# Shaping a helical minibinder against a bacterial cupin

The surface this binder covered was made mostly of loops, with a few strand residues between them, and it mixed hydrophobic side chains with charged ones and exposed backbone. It belonged to a bacterial cupin domain-containing protein, and a 78-residue minibinder lay against it with two helices.

Target sequence: MDDQSANSAGSTPSDAQTRQPTIQVTPVGARPSALGAAELFTGTVVVDGMFGPNSHSMGSGALVTFTPGARTAWHAHPVGQILIVTAGQGWIQAWGEERRALHPGDVAWIPPGVKHWHGASATHSMAHIAIQELRDGTAAQWMEHVNDGQYAA

Starting binder: RRIVFESGTVLDLDDEDLTPAELQNYMMLAQFDKAVAEVRARKAGGDEEARRRHEARAEELARIFARLLRRLRELLRR

All structures and binding effects here were computed, and none was measured in an experiment. Each mutant was built on the incumbent, the best design up to that point, and compared with it.

## The middle of the first helix

Binding with F32L/L72I was predicted to worsen. The binder's Phe32, on the first helix, had rested against the target's Leu40 and Val47, and its Leu72, on the second, against Asn54. The mutant could not be placed reliably. Leucine may have underfilled the hydrophobic patch, but either mutation could have been responsible.

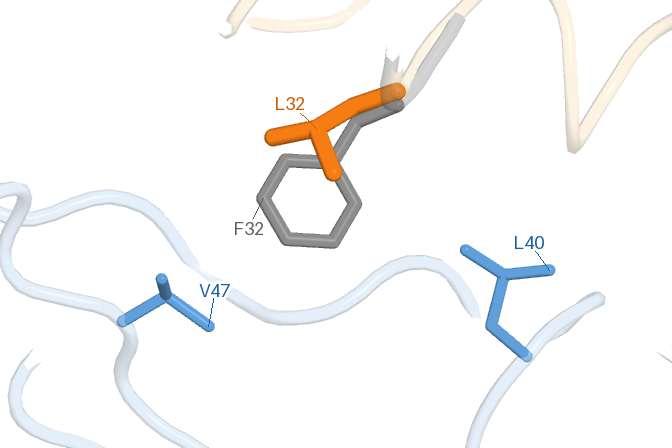
F32L near the target's Leu40 and Val47, overlaid on the earlier pose, with the old side chain gray, the new one orange and target residues blue. Dashes in these pictures mark polar contacts in a single prediction; the text follows the consensus of the predictions, so the two can differ.

With V39F, the binder likely ranked below the incumbent. Its Val39 had leaned on the target's Glu39, and with phenylalanine there the binding mode became uncertain. The ring may have been hard to accommodate.

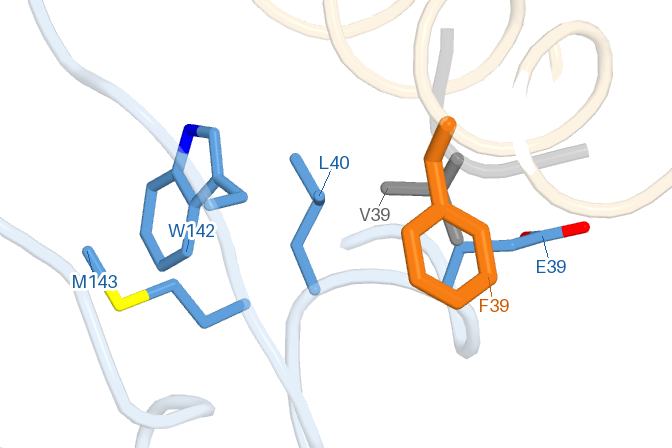
V39F beside the target's Glu39, Leu40, Trp142 and Met143.

For the Q31E mutant, predicted affinity rose, and it became the incumbent. The binder's Gln31 had lain against the target's Leu134 and Gly137, whereas Glu31 met Ala139 and hydrogen-bonded to its backbone. A carboxylate is a good acceptor for a backbone NH, which plausibly explained the gain. The binder's Arg73 also found the backbone of the target's Asn54, though Leu72 lost touch with that residue.

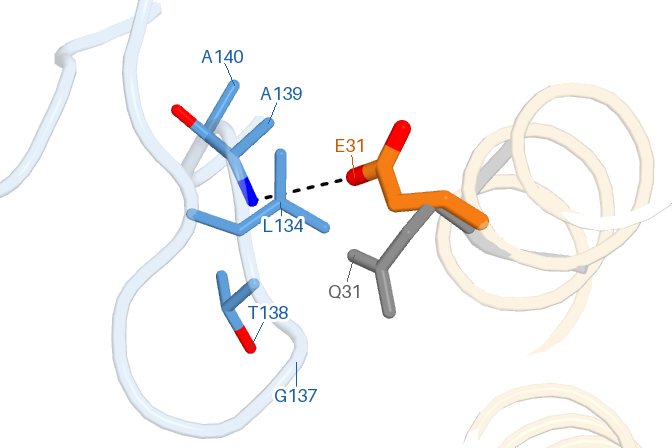
Q31E with the target's Leu134 and the stretch from Gly137 to Ala140.

## The second helix's tip and the central contacts

L76Y appeared in the model to enhance binding, and it was kept. Near the end of the binder's second helix, Leu76 had touched the target's Asn54, while Tyr76 settled against Ser55. Arg73 lost its new hydrogen bond, but the binder's Met28, Glu31 and Phe65 picked up the target's Gly52, Leu134 and Met58, respectively. The benefit may have come from this wider fit.

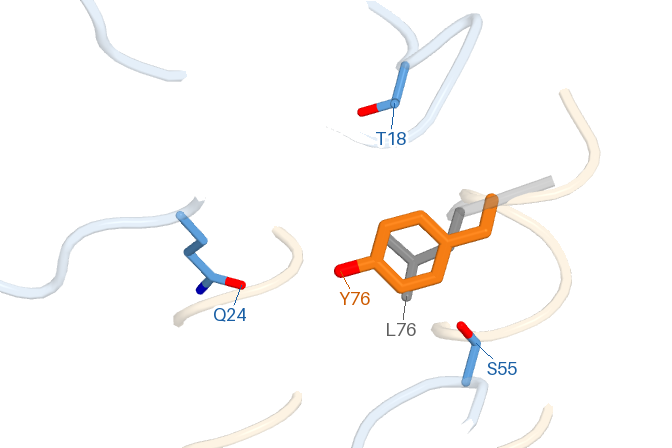
L76Y near the target's Thr18, Gln24 and Ser55, with the old binder overlaid on the new pose.

Predicted binding with V39I worsened sharply. Isoleucine added just one carbon to the binder side chain facing the target's Glu39, yet no dependable complex emerged. The contacts did not explain so large an effect.

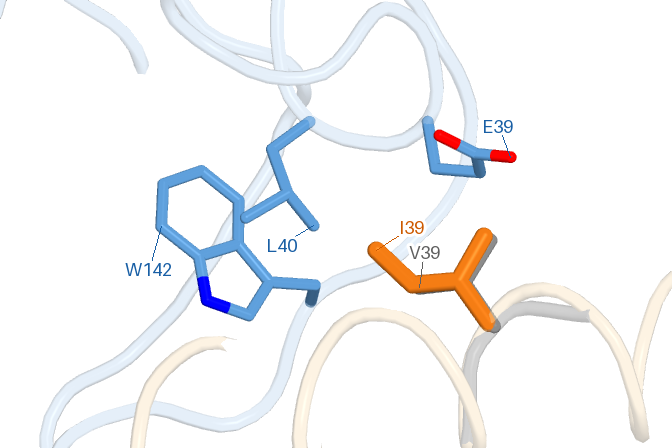
V39I overlaid on the earlier pose, near the target's Glu39, Leu40 and Trp142.

With E31F, the binder likely ranked far below the incumbent. Its Glu31 had touched the target's Leu134 and Ala139 and bonded to the latter's backbone. Phenylalanine could not make that hydrogen bond, a possible reason the mutant had no trustworthy pose.

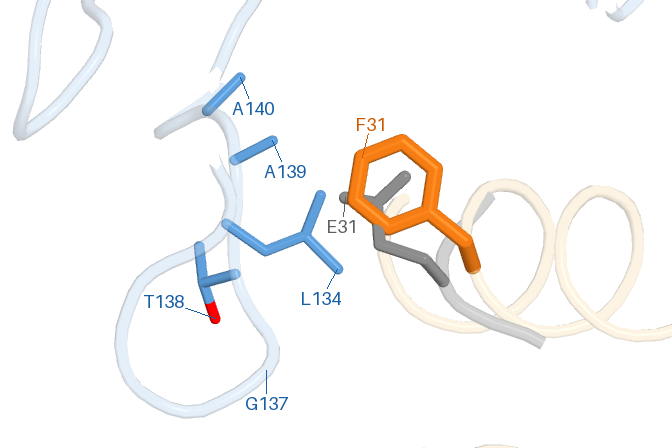
E31F beside the target's Leu134 and Gly137 through Ala140.

For T19R/F65Y, computed affinity fell steeply, and the binder's placement became unclear. Its Thr19 sat in a loop without lasting target contact, while Phe65, on the second helix, lay against the target's Met58 and Leu134. A hydroxyl might have been costly among those greasy side chains, though the arginine could not be ruled out.

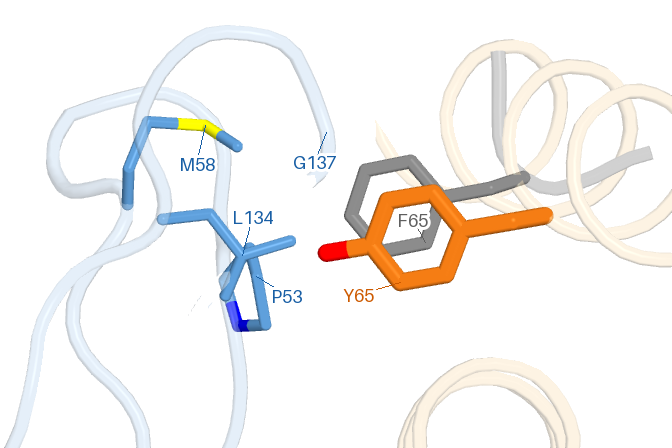
F65Y among the target's Pro53, Met58, Leu134 and Gly137.

## Around the target's Gly49 to Ser55, and back to Ala139

N25S/M28W appeared to impair modelled binding. Early in the binder's first helix, Asn25 had rested on the target's Arg31, whereas serine only grazed Arg31 and Pro32. The binder's Met28 had covered the target's Gly49, Phe51 and Gly52; tryptophan kept Gly49 but otherwise turned to Val47 and Ala62. Either the thinner contact or the repositioned bulk could have done the harm.

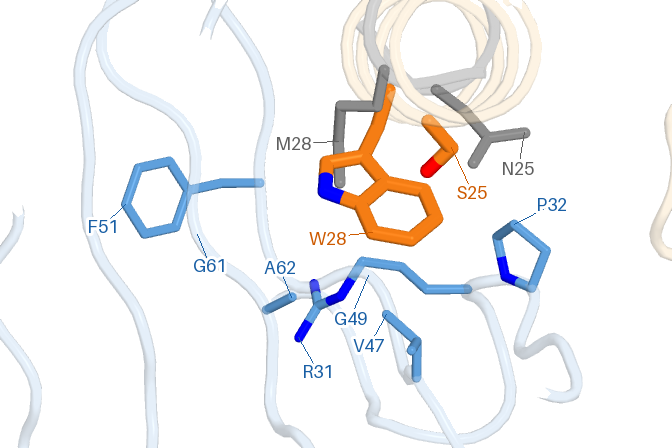
N25S/M28W with the target's Arg31, Pro32, Val47, Gly49, Phe51 and Ala62.

Binding with R73L was expected to weaken. The binder's Arg73 had lain along the target's Ser55, but leucine hardly reached Asn54 or Ser55. The binder shifted, its Met28 leaving the target's Phe51 and Gly52 and its Leu72 leaving Asn54, although Tyr76 gained Asn54. A long, polar side chain seemed better suited to this polar loop.

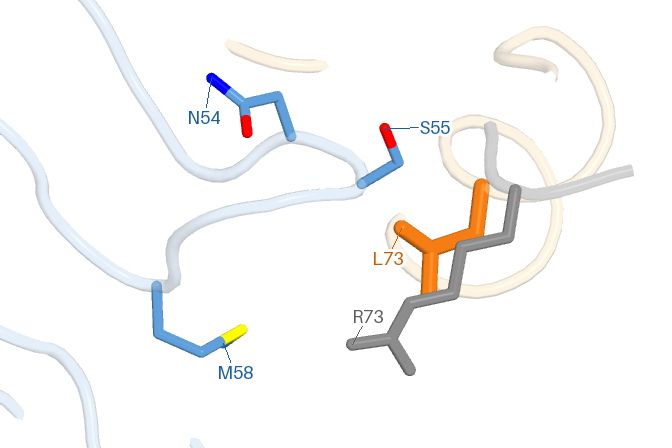
R73L near the target's Asn54, Ser55 and Met58.

With E31Q, a return to the starting residue, the binder likely ranked far below the incumbent. Glutamine has nearly glutamate's shape without its charge, so the charged group at the target's Ala139 backbone probably mattered. That did not fully explain why this mutant had no reliable pose when the starting design, also with Gln31, had one.

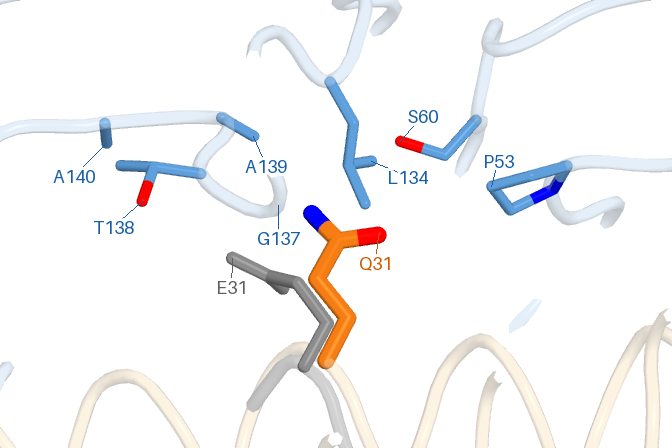
E31Q amid target residues including Pro53, Leu134, Gly137 and Ala139.

## The edges at the target's Arg31 and Ser55

For N25Y/Y76E, predicted affinity rose, and both mutations were carried forward. The binder's Tyr25 extended the asparagine's contact with the target's Arg31 to Pro32, and both residues offer good surfaces for an aromatic ring. Where Tyr76 had simply touched the target's Ser55, Glu76 also hydrogen-bonded to its side chain and backbone. The two contributions could not be separated.

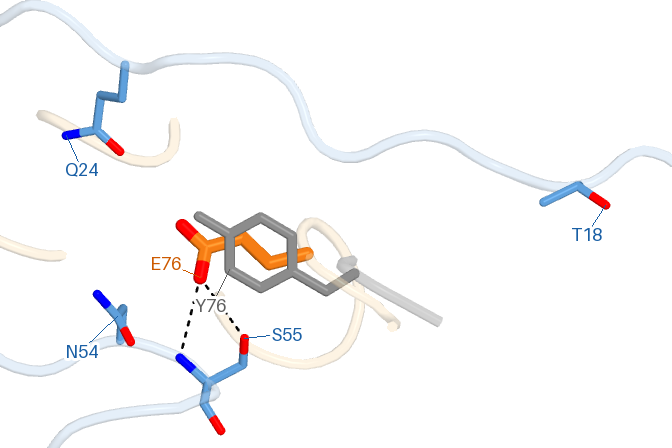
Y76E near the target's Thr18, Gln24, Asn54 and Ser55.

L69Y appeared to leave modelled binding about the same, and it was not kept. On the second helix, tyrosine retained leucine's contact with the target's Met58, reached Asn54 and hydrogen-bonded to its backbone. The binder's Phe65, however, lost the target's Pro53 and Met58, perhaps cancelling the gain.

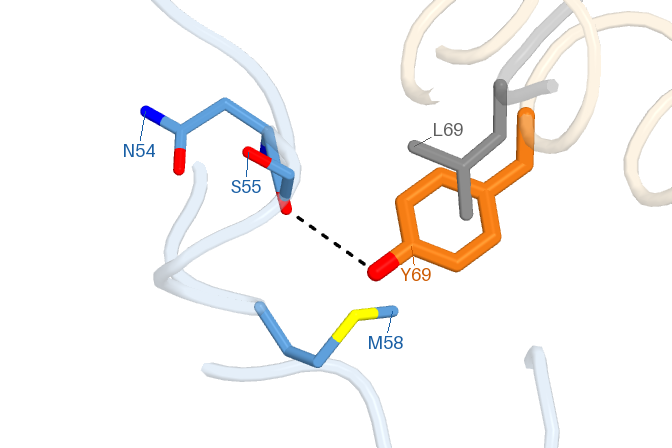
L69Y with the target's Asn54, Ser55 and Met58.

Predicted binding with Y25S/E76L worsened greatly. The binder's Ser25 only brushed the target's Arg31, and Leu76 skimmed the target's Gln24, Asn54 and Ser55 without glutamate's hydrogen bonds. The binder's Ala21 also lost a backbone hydrogen bond to the target's Arg31. Loosening both edges at once probably accounted for the drop.

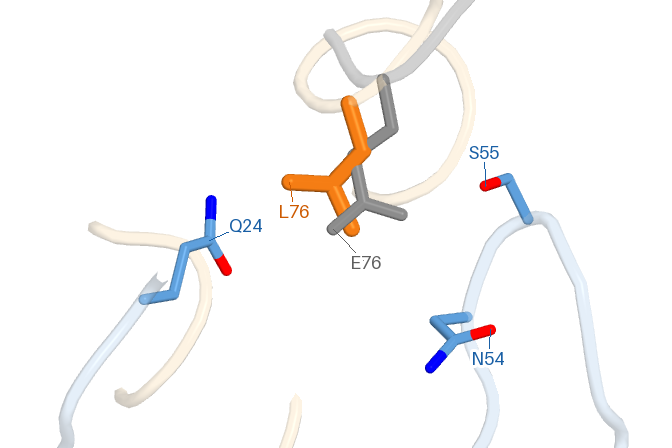
E76L beside the target's Gln24, Asn54 and Ser55.

## Along the first helix and the second helix's outer positions

With V39I/L61F, the binder likely ranked above the incumbent, and this mutant replaced it. The binder's Ile39 kept valine's contact with the target's Glu39 and added Trp142, a natural hydrophobic partner. Position 61, on the second helix, had no persistent target contact before or after. The binder's Ala21 and Gln24 engaged the target's Arg31 further, and Met28 moved from Gly49, Phe51 and Gly52 to Val47. Since V39I alone had fared so poorly, its effect presumably depended on Phe61 or on the mutations adopted in between.

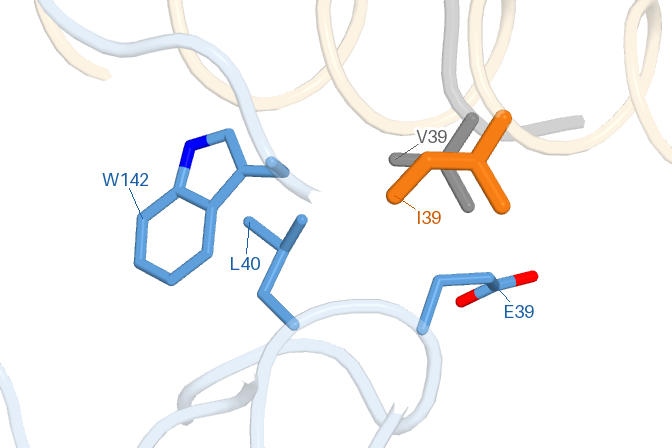
V39I near the target's Glu39, Leu40 and Trp142.

For Y25T, computed affinity fell. Threonine kept the contact with the target's Pro32 but lost Arg31, and the binder's Ala21 lost its backbone hydrogen bond to that arginine. Met28 regained the target's Gly49, apparently without making up the difference. This single mutation suggested that the ring at position 25 helped hold Arg31.

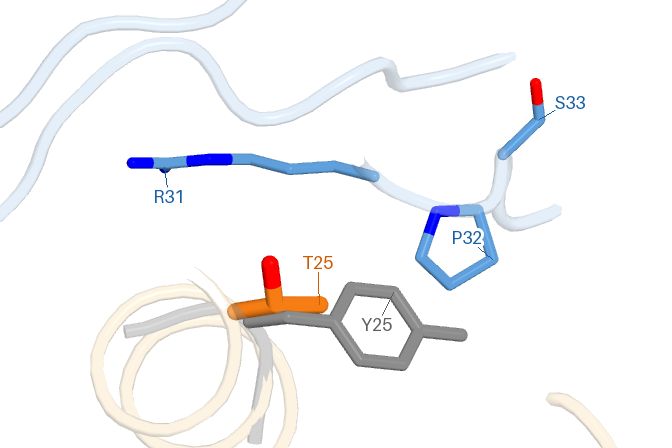
Y25T with the target's Arg31, Pro32 and Ser33.

L29D appeared to impair binding in the model. On the first helix, Leu29 had scarcely touched the target's Ala34, while aspartate formed a salt bridge with the target's Arg31. But the binder's Ala21 and Gln24 lost their hydrogen bonds to that arginine. Despite added contacts from the binder's Met28 and Glu31, the bridge seemed to displace more useful interactions.

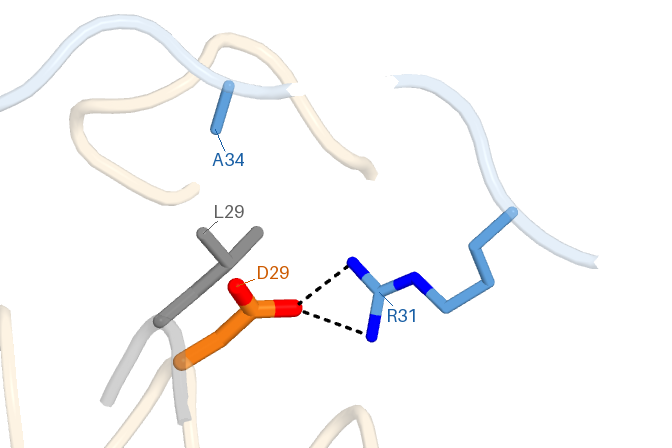
L29D beside the target's Arg31 and Ala34.

Binding with E59A was predicted to hold, and the incumbent stayed. Neither glutamate nor alanine at this second-helix position made steady contact with the target, consistent with the lack of effect.

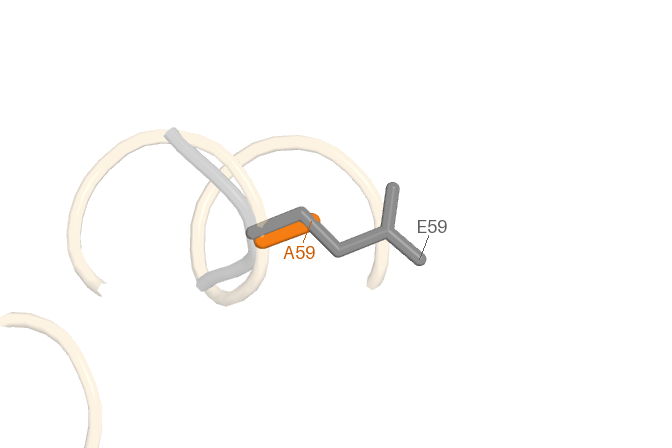
E59A, with no target residue close enough to draw.

## What the cupin surface favors

The best design carried N25Y/Q31E/V39I/L61F/L76E. It was predicted to bind far better than the start, with a confidently modelled interface.

Final binder: RRIVFESGTVLDLDDEDLTPAELQYYMMLAEFDKAVAEIRARKAGGDEEARRRHEARAEEFARIFARLLRRLRELERR

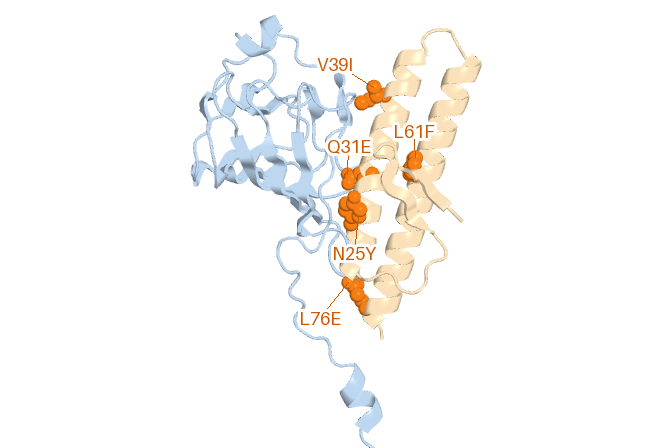
The final complex, with the target pale blue, the binder pale orange and the side chains that differ from the start as orange spheres.

The predictions favored an interface held at both edges. At one, the binder's Tyr25 covered the target's Arg31 and Pro32, while Ala21 and Gln24 hydrogen-bonded to the arginine. At the other, the target's Ser55 suited a long polar Arg73 and a hydrogen-bond acceptor, Glu76, from the binder.

Between them, the preferred design used hydrophobic side chains: the binder's Met28 and Phe32 over the target's Val47 and Leu40, Phe65 against Leu134, and Leu69 against Pro53 and Met58. Its Ile39 reached the target's Trp142, but was favored only in the later design, alongside Phe61. The binder's Lys34, Arg40 and Arg42 bonded to the target's Gly137 backbone, Glu39 and Trp142 backbone, respectively, though none was tested. Glutamate was clearly preferred at binder position 31, even though its Ala139 contact was not evident in the final model.

The predictions argued against glutamine or phenylalanine at binder position 31, small residues at 25, leucine at 73 and phenylalanine at 39. They also disfavored aspartate at 29, where a new salt bridge came at the expense of the hydrogen bonds already holding the target's Arg31.